# Mutating a nanobody against the flagellar chaperone FliS

The target is the flagellar secretion chaperone FliS from Gammaproteobacteria.

Target sequence: MGLTGANAYTKMSAATGVENADPHRLIQMLIDGAIEKINRAKFFMNNKKLAEKGQHISWAISIIGGLRGSLNMEQGGDLAHNLDALYDYCCTALVAANLENSEEKLNDVLGVMQQVKEGWDGIREQALQEMQS

Starting nanobody, numbered sequentially: EVQLVESGGGVVQPGRSLRLSCAASGFTISSSFMHWVRQAPGKGLEWIGNILTGGFKFTNPSLKSLVTISRDDSTNTLYLQMNSLRAEDTAIYYCARNEGESFIIGSDIEDLDSWGKGTLVTVSS

This is the structural model for those sequences.
């Protein structure tokens, strides 16, 4: 018995502290933004534009930090704790990727963030269907 | 009509602090993504940071220790607190808004759809 669409939407709104907004969509935009910045960092790394690579890794770290800081660790249960651990890993790996110029570590973070994105997108799709039906 | 009016600029000495205000009318700032941008003399636009719906904040990493963005929803006003000002912080400071679905951070400021006229800050001894 997990969260259903309308309940998940309401609980997520309370968990993020966002009122009268679409908090699920805001989180989607941040996840997509982090993925975009990591992909841009890969591009700049491969083109030996190291200052631009570092800038985009810093943007990605900032976005993931924002996602991490938005978690309701007291009321979000195991999901919040699991996401916090994943985001912590991502930030640590991005710092290492930047220092080492490691495309492998950037790809590792992209894999994790893509899994987070897929789970998060699935929750929104279910929530919208339940609110409309 | 959407209007953004910056204030609080002026001449300050290096090492001092300054708080800029941006009064918004015609929309609710808590429902929009709000930004601060600056332009130094002879330079391009530099994104300072933003504050999103729900209060998420992001700041240009090169400025993170020097600036703080906040808003007061009851007065519909955006703020930029700047500390330890340096001569290179001399610039016209703009507030701006985007209402689209695009998440804007860093150099992609062309998608900002409403801009104030700016307030000049001159850091000079």
């Amino acid at each position: 018995m997990g969260l259903t669409g309308a309940n998940a939407y309401t609980k997520m709104s309370a968990a993020t502290g966002v009122e009268n907004a679409d908090p699920h969509r805001l989180i989607q935009m941040l996840i997509d933004g982090a993925i975009e910045k990591i992909n841009r960092a890969k591009f700049f790394m491969n083109n030996k534009k190291l200052a631009e690579k570092g800038q985009h890794i810093s943007w990605a770290i900032s976005i993931i930090g924002g996602l991490r800081g938005s978690l309701n660790m007291e009321q979000g249960g195991d999901l919040a704790h699991n996401l916090d651990a994943l985001y912590d890993y991502c930030c640590t790996a991005l710092v290492a990727a930047n220092l080492e110029n490691s495309e492998e570590k950037l790809n590792d973070v992209l894999g994790v963030m893509q899994q987070v994105k897929e789970g998060w997108d699935g929750i929104r799709e279910q929530a919208l269907q339940e609110m409309q039906s | 009509e959407v209007q953004l009016v910056e204030s609080g600029g002026g001449v300050v000495q290096p090492g001092r602090s300054l708080r800029l205000s941006c009064a918004a009318s015609g929309f609710t700032i808590s429902s929009s993504f709000m930004h601060w941008v600056r332009q130094a003399p002879g330079k391009g636009l530099e994104w300072i940071g933003n504050i999103l719906t729900g209060g998420f904040k992001f700041t240009n990493p090169s400025l993170k220790s020097l600036v703080t963005i906040s808003r007061d929803d009851s007065t519909n006003t955006l703020y930029l607190q700047m500390n330890s000002l340096r001569a290179e912080d001399t610039a016209i400071y703009y507030c701006a808004r985007n209402e689209g679905e695009s998440f804007i951070i860093g150099s992609d400021i062309e998608d900002l759809d409403s801009w104030g006229k700016g307030t000049l800050v001159t850091v000079s001894s």

All structures and effects described here are computed predictions, not measurements.

## F58M and I105M

Probably, F58M and I105M leave the binder holding the target far less tightly. Originally, F58 in CDR2 lies against target L30, S62, I63 and G66. I105 in CDR3 meets target W59 and I63 and forms a backbone hydrogen bond to K37. Flexible methionines may fill these sites poorly, but the mutant cannot be placed reliably.

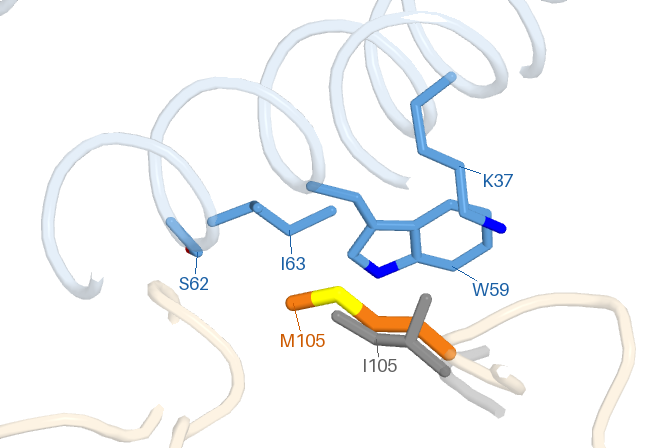
I105M, with the old side chain gray, the new one orange, and target K37, W59, S62 and I63 blue. Throughout, dashed lines are the polar contacts of just the one model drawn; a bond that most other predictions lack is treated as absent in the text.

## E101Q and S102V

Following E101Q and S102V, the target is predicted to be bound about as well as by the starting design. In CDR3, Q101 gives up a salt bridge to target R25, while position 102 still only grazes target M29. A new hydrogen bond from binder S107 to target K37 may compensate. Neither mutation is kept.

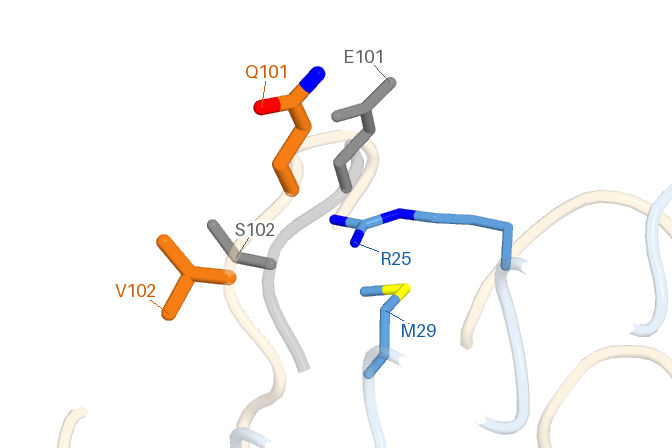
E101Q and S102V beside target R25 and M29.

## I105W and G106W

For the I105W and G106W mutant, the computed verdict is strongly detrimental. Both CDR3 positions start beside target W59, which G106 only brushes. Adjacent tryptophans may crowd that helix, though no dependable model of the complex emerges.

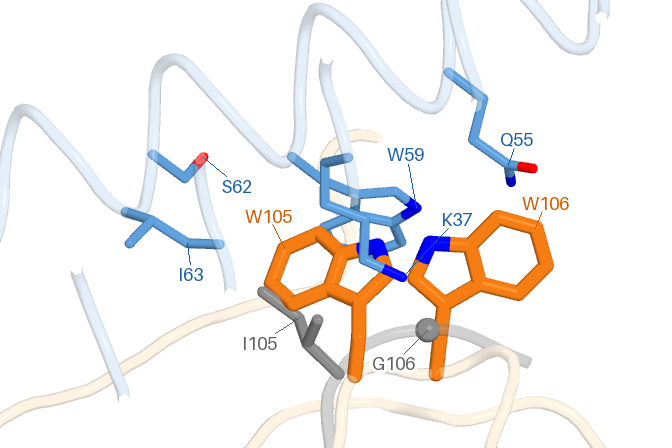
I105W and G106W laid onto the earlier pose, near target K37, W59 and I63.

## G54V and I105F

Carrying G54V and I105F, the binder is expected to attach far less firmly. Its placement becomes uncertain. Valine could strain CDR2 where glycine skims target V18, or phenylalanine could fit poorly against target W59 and I63.

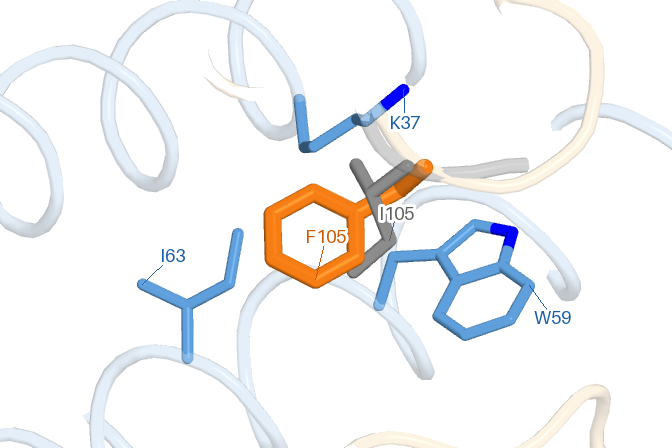
I105F with target K37, W59 and I63.

## L52W and D108Q

Upon L52W and D108Q, the modelled complex forms far less readily. L52 in CDR2 lightly contacts target L26 and L30, where tryptophan may lack room. Neutral glutamine also cannot preserve the salt bridge from CDR3's D108 to target R40. Without a trustworthy structure, both explanations remain open.

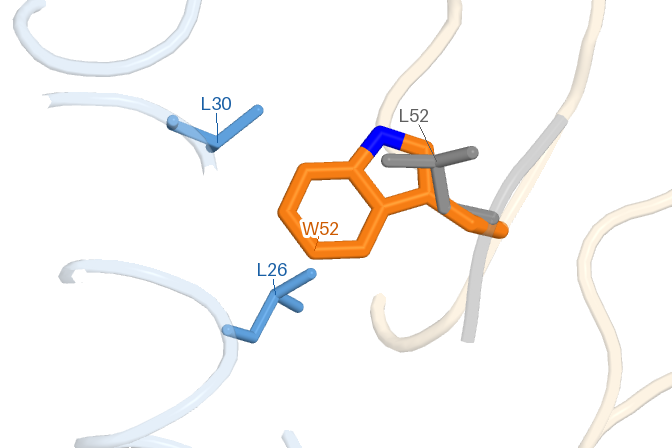
L52W laid onto the earlier pose, near target L26 and L30.

## F58I and G106Y

F58I and G106Y probably leave the binder gripping much less tightly. They remove the ring lying against target L30 and I63 and add bulk near target W59. Either could spoil the fit, and the new contacts are unresolved.

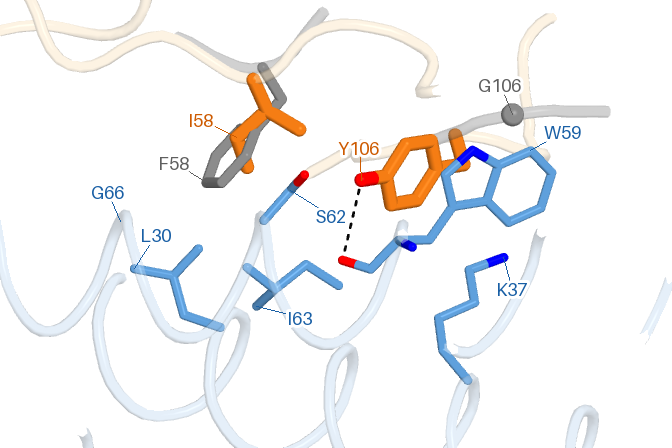
F58I and G106Y with target L30, W59, S62 and I63.

## E101D and D108N

Following E101D and D108N, predicted binding is worse than for the starting design. Aspartate shortens the reach toward target R25, and asparagine removes the charge paired with target R40. Both salt bridges may suffer, although the mutant's position is uncertain.

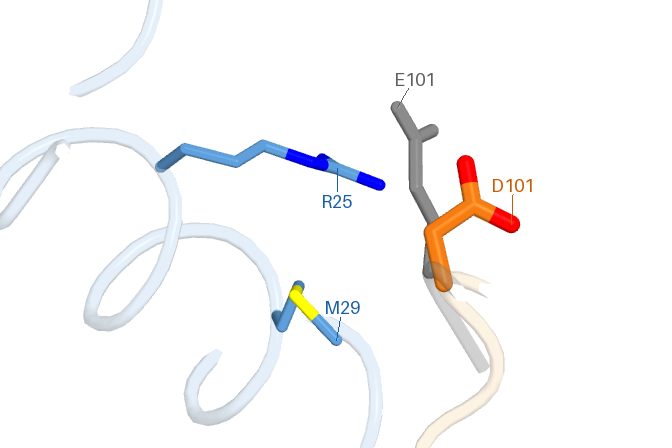
E101D laid onto the earlier pose, near target R25 and M29.

## G54M and D108E

For G54M with D108E, the predicted verdict is beneficial. M54 gives CDR2 a hydrophobic contact with target P23 and L26 that glycine lacks. The longer E108 forms salt bridges with target K37 as well as R40, though it stays near the target's acidic E36. Either mutation could help, and both are carried forward.

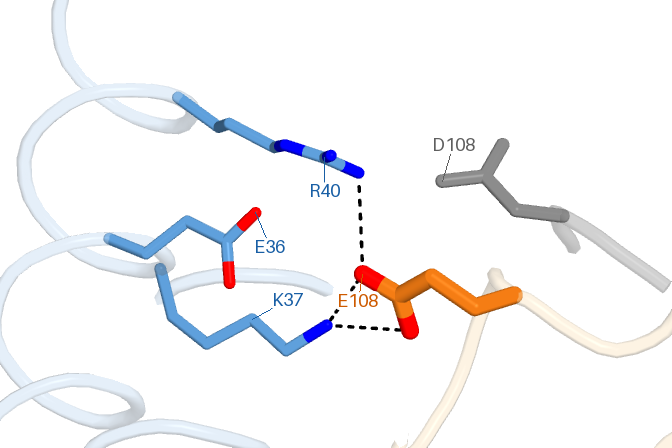
D108E with target E36, K37 and R40.

## E101N and S107D

Carrying E101N and S107D, the binder is predicted to attach more firmly than the best design so far. In CDR3, S107 rests against target W59, whereas D107 makes a salt bridge to target K37 and a hydrogen bond to H56. Binder F103 also gains contact with target G33. These gains seem to outweigh the loss of position 101's salt bridge to target R25. Both mutations stay.

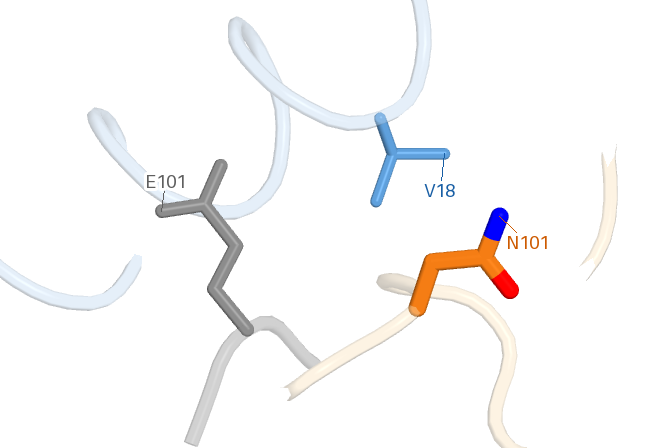
E101N with target V18, the old binder laid onto the new pose.

## F103I and E108D

Upon F103I and E108D, the complex is predicted to form more readily. The binder shifts, and the smaller I103 in CDR3 keeps target M29 and L30 while releasing G33 and I63. E108 has by now lost its salt bridges, and returning to aspartate restores the one to target R40. The shift may favor this pairing, but the effects cannot be separated. Both mutations are kept.

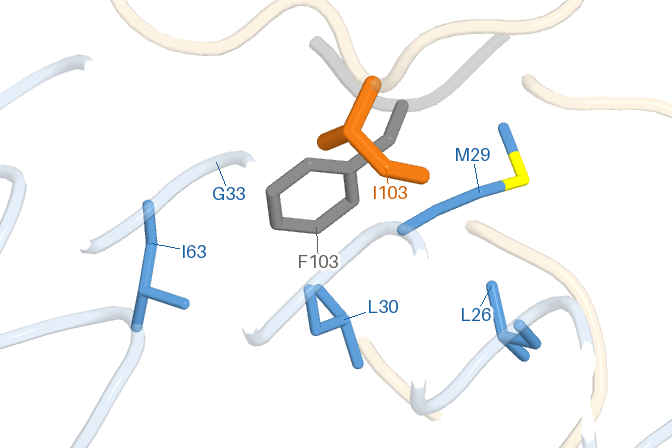
F103I with target M29, L30, G33 and I63.

## T53W and D107K

Probably, T53W and D107K make binding far weaker than in the best design so far. D107 now pairs with target K37 and R40, hydrogen bonds to H56 and leans on W59, so lysine would likely be repelled. In CDR2, tryptophan may overfill the spot where T53 skims target A21 and L26. No reliable arrangement is found.

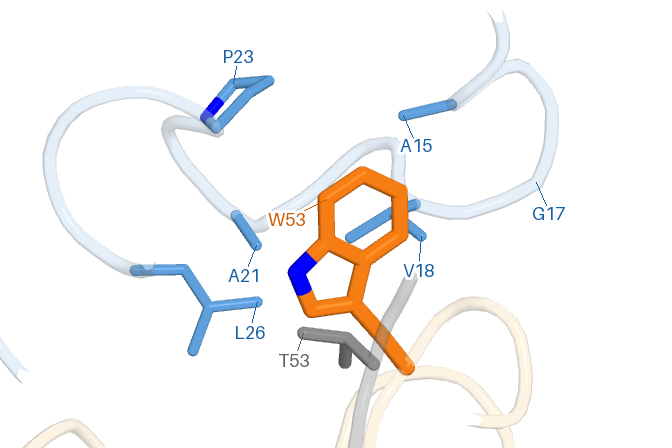
T53W laid onto the earlier pose, near target V18, A21, P23 and L26.

## D107L and D108K

Following D107L and D108K, the target is expected to be bound far worse. Both acids facing target R40 disappear, and the binder has no clear placement. Lysine might suit target E36, but apparently cannot make up for the lost salt bridges.

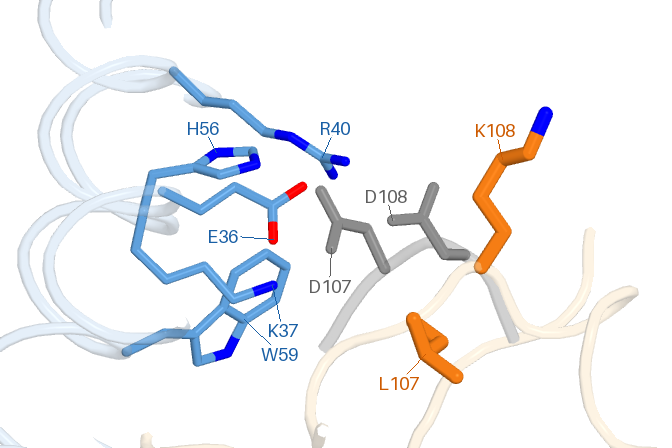
D107L and D108K laid onto the earlier pose, near target E36, K37 and R40.

## N101Y and D107L

The N101Y and D107L mutant is computed to be strongly detrimental. N101 hardly contacts target R25 and M29, so it has little to lose, though tyrosine may crowd them. The complex is poorly defined, but leucine's inability to pair with target K37 and R40 seems the likelier cause.

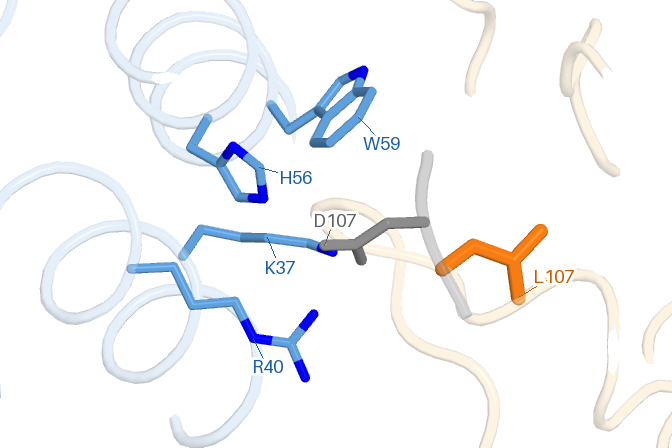
D107L laid onto the earlier pose, near target K37, R40, H56 and W59.

## N101L and I105W

Carrying N101L and I105W, the modelled binder attaches far less firmly. L101 only grazes target N20 and M29, while W105 spreads over target G33, K37, W59 and I63 without the backbone hydrogen bond. The binder shifts, bringing its W47 against target W59 and its I104 against target M29.

However, binder I103 leaves target M29 and L30, and binder D107 loses target R40 and approaches the like-charged E36. The added packing appears to displace more valuable interactions.

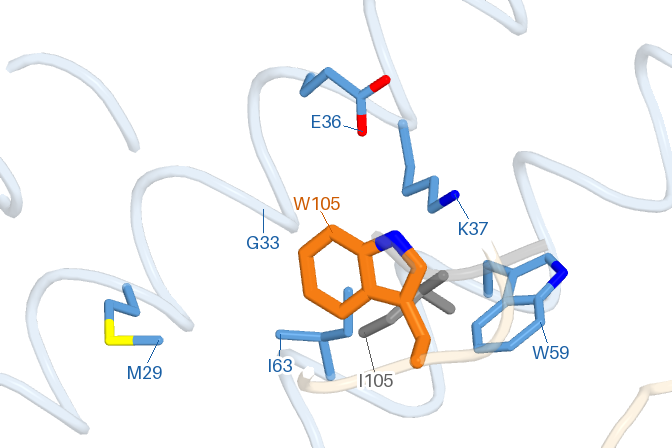
I105W with target G33, K37, W59 and I63.

## F56Y and S102Y

Upon F56Y and S102Y, the predicted complex forms less readily. In CDR2, Y56 retains target L26, L30, G66 and S70 and adds a hydrogen bond to S70, but loses I27. Y102, like serine, scarcely reaches target M29. Burying a hydroxyl at position 56 may cost more than its hydrogen bond returns.

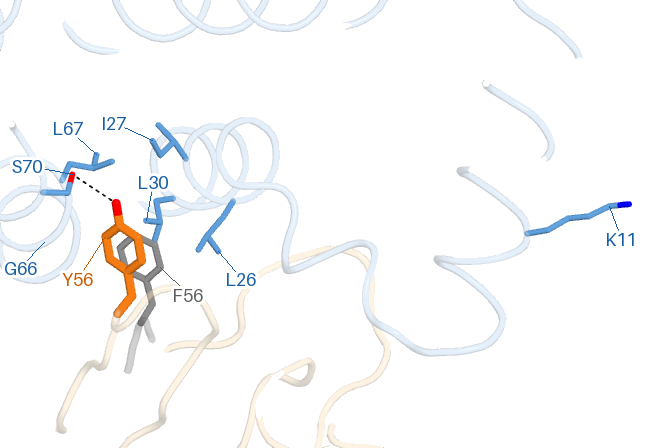
F56Y with target L26, I27, L30, G66 and S70.

## M54S and D107H

M54S and D107H probably leave the binder holding on much less tightly. Serine seems too small to replace methionine against target P23 and L26, and histidine offers no negative charge to target K37 and R40. The model is too uncertain to show new contacts.

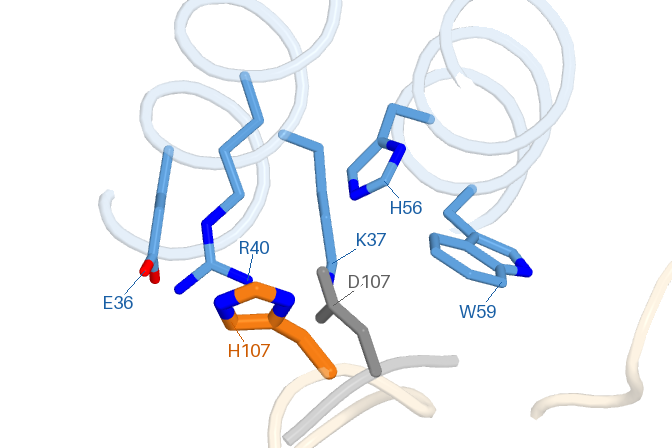
D107H laid onto the earlier pose, near target K37, R40 and H56.

## I105A and D107L

Following I105A and D107L, predicted binding is far worse than for the best design so far. No convincing placement emerges. Alanine likely leaves a gap against target W59 and I63, while leucine forfeits the salt bridges to target K37 and R40.

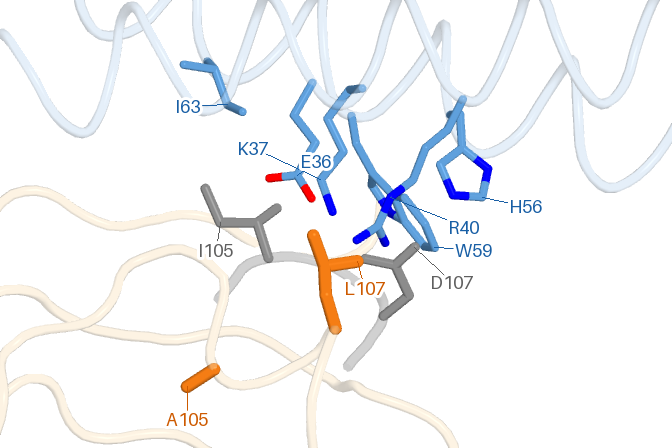
I105A and D107L laid onto the earlier pose, near target K37, R40, W59 and I63.

## G54M, E101N, F103I and S107D together

The best design overall carries these four mutations, with position 108 back at aspartate. It is predicted to be far better than the start, with moderate confidence in its interface.

Final sequence: EVQLVESGGGVVQPGRSLRLSCAASGFTISSSFMHWVRQAPGKGLEWIGNILTMGFKFTNPSLKSLVTISRDDSTNTLYLQMNSLRAEDTAIYYCARNEGNSIIIGDDIEDLDSWGKGTLVTVSS

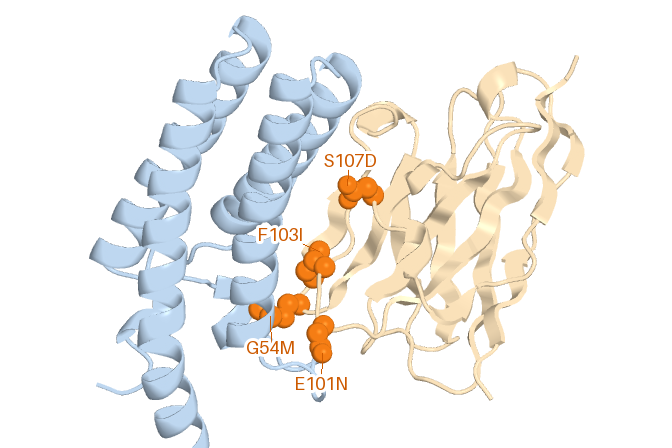
The final complex, with the target pale blue, the binder pale orange and side chains that differ from the start as orange spheres.

## What FliS wants from a binder

The predictions favor hydrophobic side chains of the right size along the target's helices. Binder F33 covers target L26 and M29, and binder M54 covers P23 and L26. The binder's F56, F58 and I103 surround target L30, and its I105 fits against target W59 and I63. Beside this patch, the predictions favor aspartates at binder positions 107 and 108, facing the target's basic K37 and R40. The salt bridge from binder position 101 appears dispensable.

They disfavor leucine, histidine or lysine at 107, replacing I105 or F58, adding a hydroxyl at 56, and placing large aromatics at 52, 53 or 106. Because every mutant changes two positions at once, each of these preferences is an inference.